# A nanobody against the transcriptional activator HxlR

The target was the HTH-type transcriptional activator HxlR from Bacteroidales: MNSLQLQENLKKYTRIEDCPIRNVLSRFSSKWAMLILCVLSENEATRFNTIGKAIPDISPKVLTETLKNLETDGLVRRKLYAEIPPRVEYSLTELGQSLIPILNNLISWAMDNSAYISKRKKKKSDIH

The starting binder was a nanobody (VHH): EVQLVESGGGLVQPGGSLRLSCAASGRIDRVFKFGWFRQAPGKGRELVASISVIFNTDYYPDSVEGRFTISRDNAKRMVYLQMNSLRAEDTAVYYCAAERFLRRWDEYDYWGQGTQVTVSS

Predicted starting complex, target first:
Amino acid sequence: MNSLQLQENLKKYTRIEDCPIRNVLSRFSSKWAMLILCVLSENEATRFNTIGKAIPDISPKVLTETLKNLETDGLVRRKLYAEIPPRVEYSLTELGQSLIPILNNLISWAMDNSAYISKRKKKKSDIH
Amino acid sequence: EVQLVESGGGLVQPGGSLRLSCAASGRIDRVFKFGWFRQAPGKGRELVASISVIFNTDYYPDSVEGRFTISRDNAKRMVYLQMNSLRAEDTAVYYCAAERFLRRWDEYDYWGQGTQVTVSS
């Protein structure tokens, strides 16, 4: 890393509005963003209503807002097919696909530890 | 280890119906997705249906949409493919497949041995 590159990197983190953690990670670390990314990873392309069926507790408003944010961030692609009636599909971009191995590691950890975490919640509840 | 065993293939007339079964055993508690693929002689392997274990959603390519239905019975550890309105071009060896880890939509870790489906007059 050369001196100019180091200085540019340090400038990126001197202000809160430039923080990659706040600006990038926060956008896909939410429950809804992570679930939507997982759903979209399972098929080449997915319709809005199919995403809603996969995540039945999400409201259409939150689904729309989250998809729009993911599209703006370059993680999700929205494609309109000019047919009658129009068909809209969502898919992961190559950048979005690059996140999937990372999410898989988190999901695998969660599956490996879910029984332990659930058992501790029951112990706290029972102590009441 | 996941093990998959297909059954239910056979000879059927055009317009007919057939139901394929896939018995899943082993470490299926971590399976994220099941799929059915087919391969005609001299052609590549083609996805015809998939079902998400996590989200309980299904997917079909246009070539079989409306004719094929994938389903699961968790208690029996079975995955099914109901094939209706069969055509000659549906003739192939059909394979059951399973994915244990989140991946690209077309990547599967475990495969069955296949069952032959022949659509002919």

The site was largely helical. One part ran from target Leu35 through Glu42, across a loop bearing Asn43 and Glu44, to Ala54, and the other lay mainly between target Gln97 and Asp112. Numbering is sequential along each chain and follows no antibody scheme.

At the outset, the binder's CDR1 spanned both parts, reaching target Glu42, Ile107, Met111 and Asp112. CDR2 covered the surface around target Val39, Glu42 and Ala54, while CDR3 lay against the loop and bridged target Cys38 and Ile100. Every structure here was modelled, and every outcome is a prediction drawn from those models, not a measurement. Each round mutated the best design so far, called the parent.

## Round 1: Position 104

Leucine in place of binder Arg104 was predicted to be inconsequential. The CDR3 arginine had only grazed target Ser41, Glu94 and Gln97, so there may have been little to lose. The variant could not be placed reliably on the target, and the starting design remained the parent.

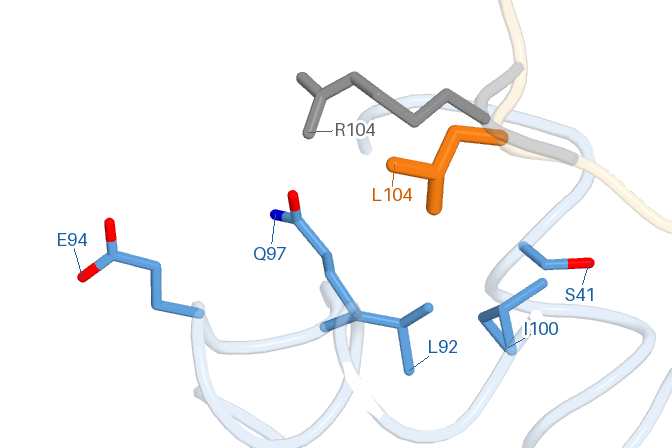
Leucine (orange, the new side chain) in place of binder Arg104 (gray, the old), with target Ser41, Glu94, Gln97 and Ile100 in blue. In every panel, a dashed line is a polar contact in that particular model; the text goes by what most predictions agree on, which may be fewer bonds.

## Round 2: Positions 33, 57 and 104

The binder received arginine in place of Lys33, leucine in place of Thr57 and leucine in place of Arg104. According to the prediction, the combination held the target better, and it became the parent.

Binder Arg33 kept the lysine's hydrogen bond to the backbone of target Glu42. Where threonine had met only target Ala54, binder Leu57 also reached Thr50 and Lys53. Binder Leu104 settled against target Gln97, and binder Leu102 gained contact with target Leu103. Broader nonpolar packing plausibly helped, although this round alone could not apportion the credit.

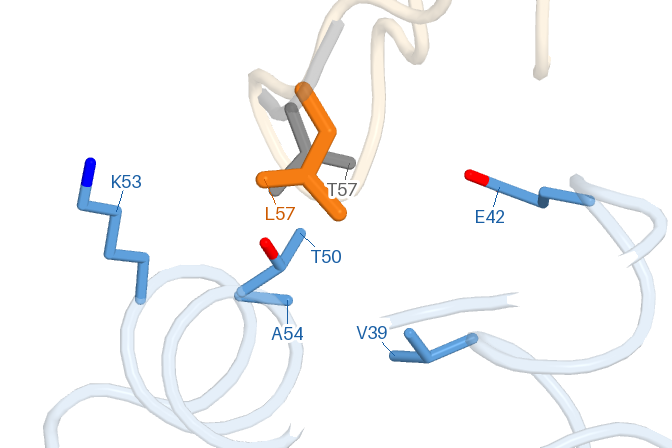
Leucine in place of binder Thr57, with target Thr50, Lys53 and Ala54.

## Round 3: Position 33

For threonine in place of binder Arg33, the computed call was worse, and arginine stayed. No dependable pose emerged, but a short, branched threonine probably could not span the distance to the backbone of target Glu42, where arginine had made a hydrogen bond.

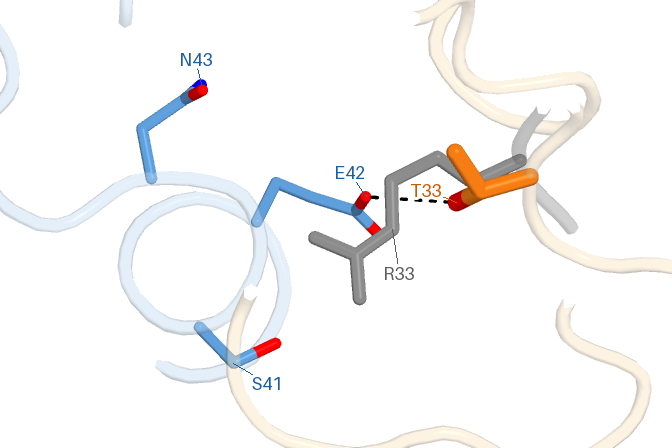
Threonine in place of binder Arg33, with target Ser41, Glu42 and Asn43.

## Round 4: Position 102

The variant with isoleucine in place of binder Leu102 drew a neutral predicted verdict and was not kept. Leucine had nestled among target Cys38, Ile100, Leu103 and Asn104. Isoleucine gave up the first three, picked up target Ile107, and retained both the packing and the backbone hydrogen bond with Asn104. The patch apparently accepted either aliphatic shape.

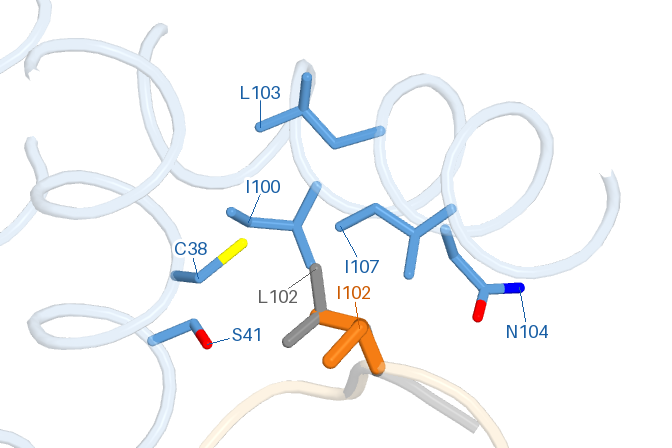
Isoleucine in place of binder Leu102, among target Cys38, Ile100, Leu103, Asn104 and Ile107.

## Round 5: Position 30

Glutamine in place of binder Arg30 was predicted to weaken the hold on the target. Arginine had rested on target Met111 and formed a salt bridge with Asp112. The variant's placement was uncertain, but a neutral amide cannot supply that charge pairing, a likely reason for the loss. Arginine was retained.

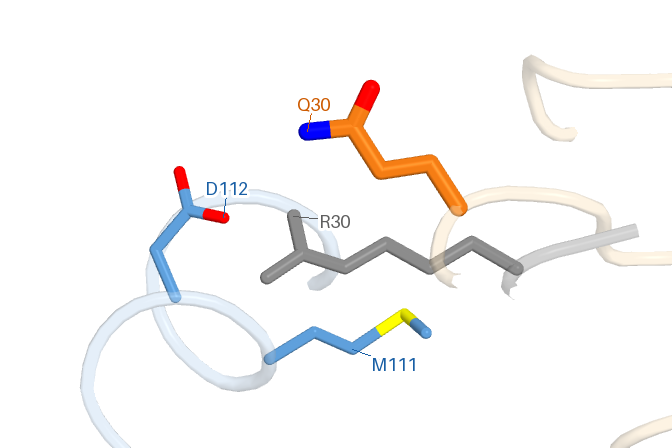
Glutamine in place of binder Arg30, with target Met111 and Asp112.

## Round 6: Position 102

With tryptophan in place of binder Leu102, the modelled result was worse, and the parent stood. No clear binding arrangement was found. Since the space between target Cys38 and the helix bearing Ile100 and Asn104 had suited leucine, and isoleucine had done as well, the rigid indole was probably too bulky.

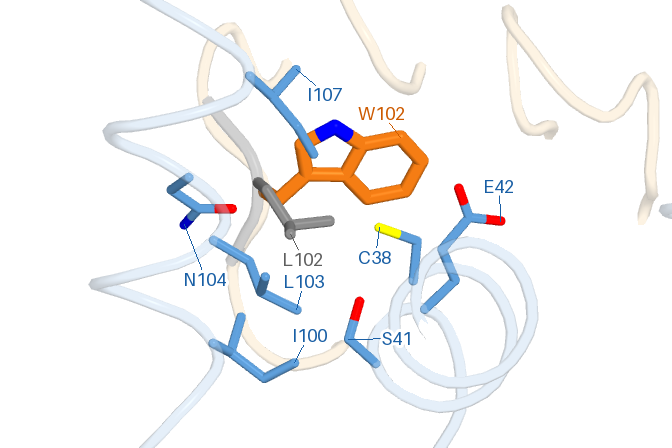
Tryptophan in place of binder Leu102, with target Cys38, Ile100, Leu103 and Asn104.

## Round 7: Position 104

Arginine in place of binder Leu104, a reversion, was computed to be detrimental. Leucine had lain against target Gln97, whereas the arginine variant had no reliable pose. The exchange that made no difference in round 1 thus mattered once binder Arg33 and Leu57 were present, showing that a residue's value can depend on the rest of the interface. Leucine stayed.

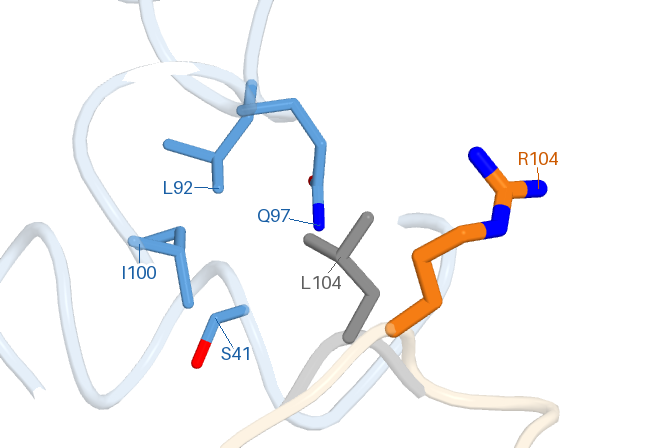
Arginine in place of binder Leu104, with target Ser41, Leu92, Gln97 and Ile100.

## Round 8: Positions 59, 103 and 104

The binder took isoleucine in place of Tyr59, threonine in place of Arg103 and tryptophan in place of Leu104. By the prediction, it became far worse at holding the target, and all three mutations were dropped.

In the parent, binder Tyr59 had brushed target Asn43, binder Arg103 had skimmed target Ser41 and Ile100, and binder Leu104 had leaned on target Gln97. These modest contacts did not explain so large a loss, and with the variant's pose unresolved, no single mutation could be blamed.

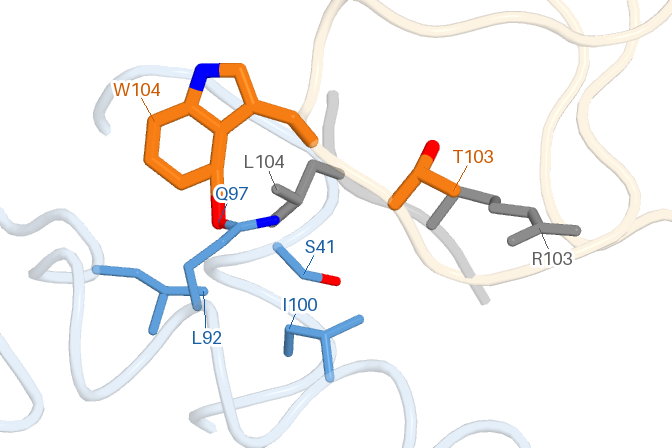
Tryptophan in place of binder Leu104 and threonine in place of Arg103, with target Ser41, Gln97 and Ile100.

## Round 9: Position 52

For asparagine in place of binder Ser52, the predicted call was far worse. The serine in CDR2 had hydrogen-bonded to target Glu42. Asparagine can also donate hydrogen bonds, so its greater size or different geometry was the likelier problem, though there was no trustworthy pose to confirm this. Serine remained.

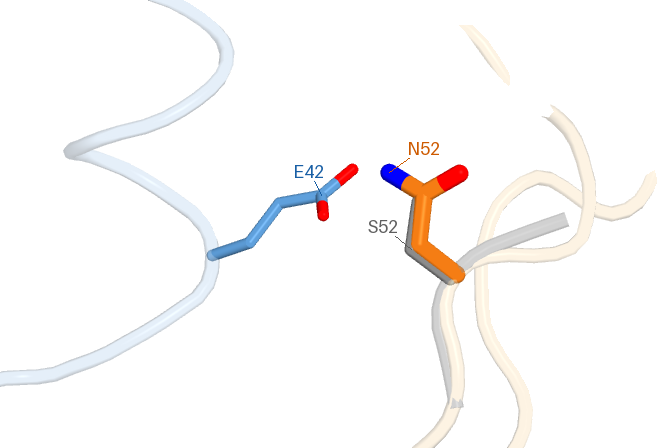
Asparagine in place of binder Ser52, with the variant laid onto the parent's pose beside target Glu42.

## Round 10: Position 105

Methionine in place of binder Trp105 was strongly detrimental in the prediction and was discarded. Tryptophan had spread across target Glu42, Asn43 and Glu44, while its backbone hydrogen-bonded to that of target Ser41. The variant could not be positioned with confidence. A narrow, flexible methionine presumably could neither cover the loop as the flat ring had nor steady the backbone pairing.

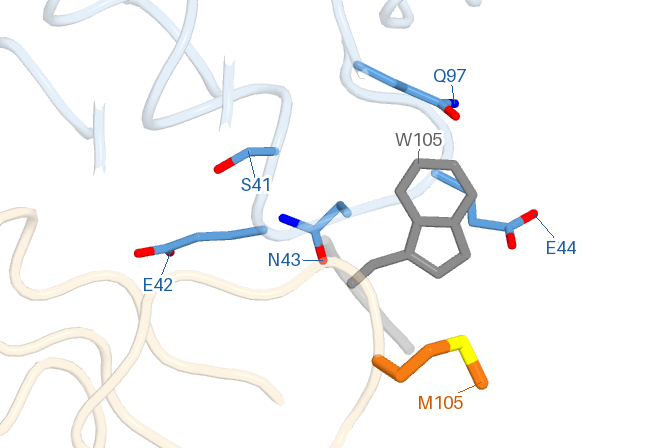
Methionine in place of binder Trp105, with target Ser41, Glu42, Asn43 and Glu44.

## Round 11: Position 33

According to the prediction, asparagine in place of binder Arg33 loosened the hold on the target, so the parent was unchanged. As with threonine, the pose was uncertain. Two short polar residues had now fared worse, suggesting that length, positive charge or both mattered near target Glu42.

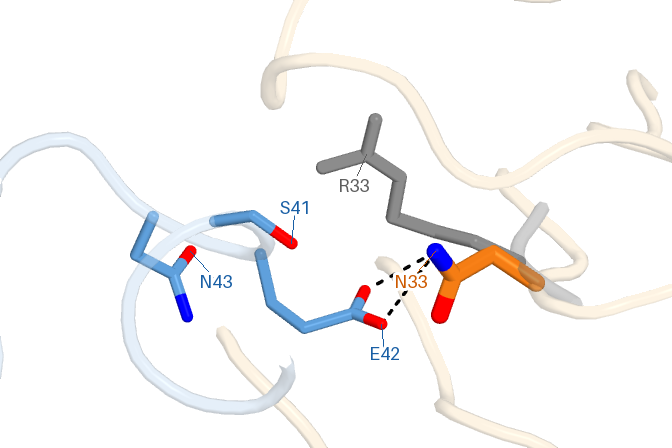
Asparagine in place of binder Arg33, with target Ser41, Glu42 and Asn43.

## Round 12: Position 101

With glycine in place of binder Phe101, the computed call was far better, and the variant became the parent. Phenylalanine had pressed against target Asn104, which glycine scarcely reached, but binder Arg103 gained a backbone hydrogen bond to target Ser41. Removing the ring, or adding glycine's backbone freedom, may have let CDR3 seat more favorably, a benefit that outweighed the lost contact.

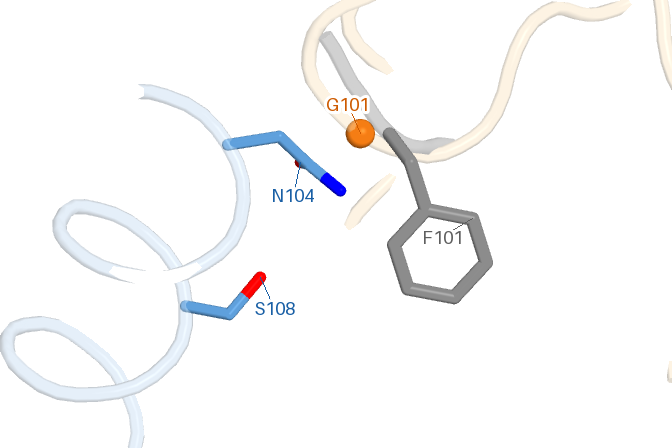
Glycine in place of binder Phe101, with target Asn104 and Ser108.

## Round 13: Position 99

Alanine in place of binder Glu99 was predicted to be beneficial and was carried forward. Neither residue touched the target consistently, and binder Arg33 lost its hydrogen bond to the backbone of target Glu42, so the contacts did not explain the gain. Removing a negative charge from a binder facing acidic residues is one possible cause.

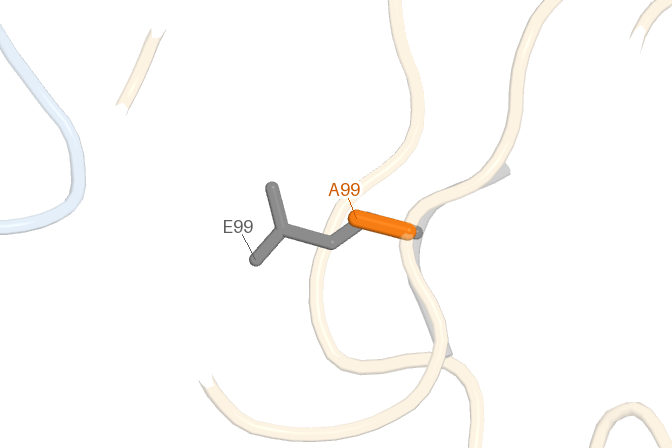
Alanine in place of binder Glu99, with no target residue near enough to be drawn.

## Round 14: Position 52

In the prediction, alanine in place of binder Ser52 made the design no better or worse at holding the target, and it was not adopted. The hydrogen bond to target Glu42 gave way to simple packing. Meanwhile, binder Arg33 formed a salt bridge with that glutamate, and binder Trp105 packed against target Ser41, perhaps in compensation. Set beside the asparagine result, this suggested that small size mattered more than the hydroxyl.

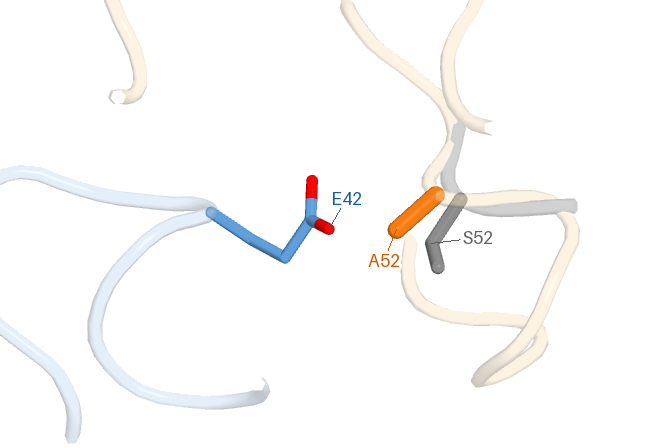
Alanine in place of binder Ser52, with target Glu42.

## Round 15: Position 54

For tyrosine in place of binder Ile54, the modelled call was no real difference, and isoleucine stayed. A glancing contact with target Glu42 was traded for one with target Met111, as might be expected of a peripheral position. Binder Arg33 gained a salt bridge to target Glu42 and binder Phe55 reached target Leu35, yet these additions brought no net predicted benefit.

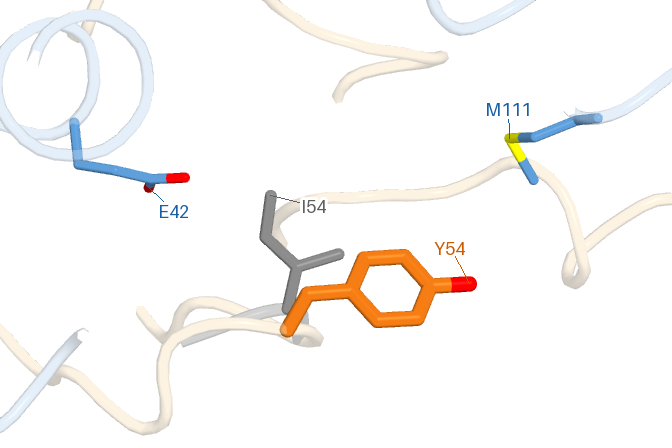
Tyrosine in place of binder Ile54, with target Glu42 and Met111.

## Round 16: Position 52

Glutamate in place of binder Ser52 was computed to be detrimental and was set aside. The new side chain lay against target Glu42, replacing a hydrogen bond with two neighboring negative charges.

The surroundings shifted too. Binder Phe55 exchanged target Glu42 for Leu35, binder Leu57 exchanged target Thr50 for Glu42, and binder Arg33 formed a salt bridge with target Glu42. Repulsion and crowding probably outweighed the new contacts.

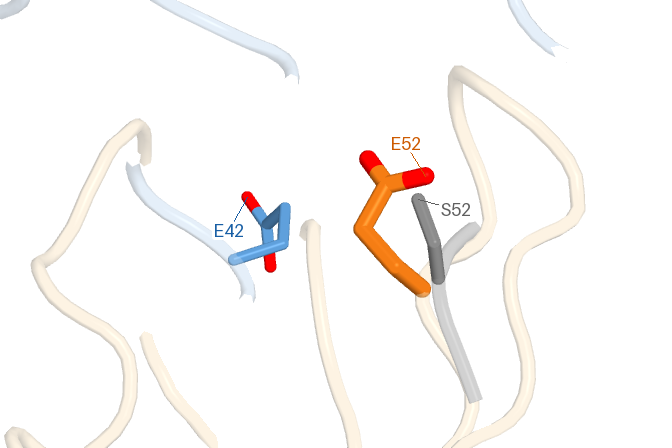
Glutamate in place of binder Ser52, with target Glu42.

## Round 17: Positions 32, 55 and 101

The binder received valine in place of Phe32, leucine in place of Phe55 and aspartate in place of Gly101. Together they were predicted to make it far worse at holding the target, and none was kept.

Binder Phe32 had covered target Ile107 and Met111, binder Phe55 had lain across target Cys38, Val39, Glu42 and Ala54, and the glycine had just brushed target Asn104. The variant gave no dependable pose. Losing either ring or placing a charge in CDR3 could have been responsible, but the effects could not be separated.

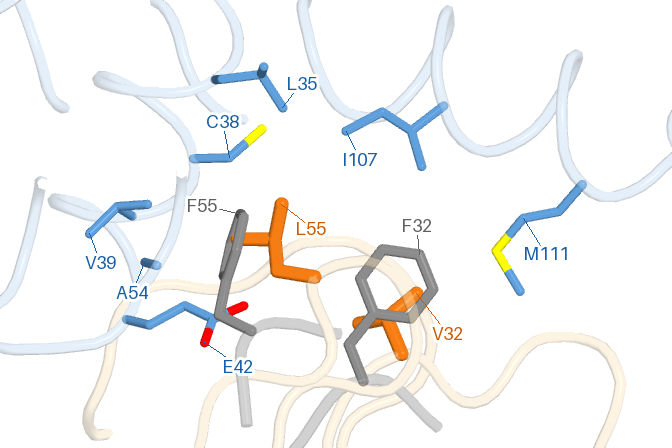
Leucine in place of binder Phe55 and valine in place of Phe32, with target Cys38, Val39, Ala54, Ile107 and Met111.

## The final design

The best design came from round 13: EVQLVESGGGLVQPGGSLRLSCAASGRIDRVFRFGWFRQAPGKGRELVASISVIFNLDYYPDSVEGRFTISRDNAKRMVYLQMNSLRAEDTAVYYCAAARGLRLWDEYDYWGQGTQVTVSS

It carried arginine in place of Lys33, leucine in place of Thr57, alanine in place of Glu99, glycine in place of Phe101 and leucine in place of Arg104. Its predicted binding was far better than that of the start, and its interface was modelled with confidence.

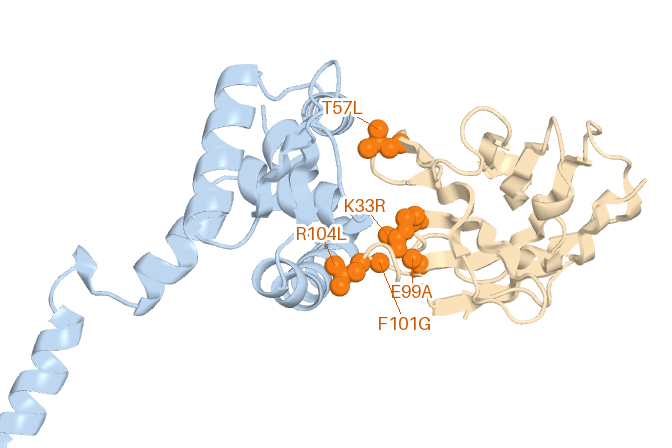
The final complex, with the target pale blue, the binder pale orange and the side chains that differ from the start as orange spheres.

## What HxlR wants from a binder

Around target Glu42, the predictions favored a small serine or alanine at binder position 52, a long, basic side chain at 33, and tryptophan at 105 across the adjoining loop. They also favored arginine at binder position 30, opposite target Asp112. Binder Phe32 and Phe55 covered largely hydrophobic patches, and Leu57 packed against target Thr50 and Ala54, though none of these three positions was tested alone.

In CDR3, the predictions favored leucine or isoleucine at 102, glycine over phenylalanine at 101, and alanine over glutamate at 99. With binder Arg33 and Leu57 present, they preferred leucine to arginine at 104, near target Gln97.

They disfavored asparagine or glutamate at binder position 52, short polar residues at 33, glutamine at 30, methionine at 105 and the bulk of tryptophan at 102.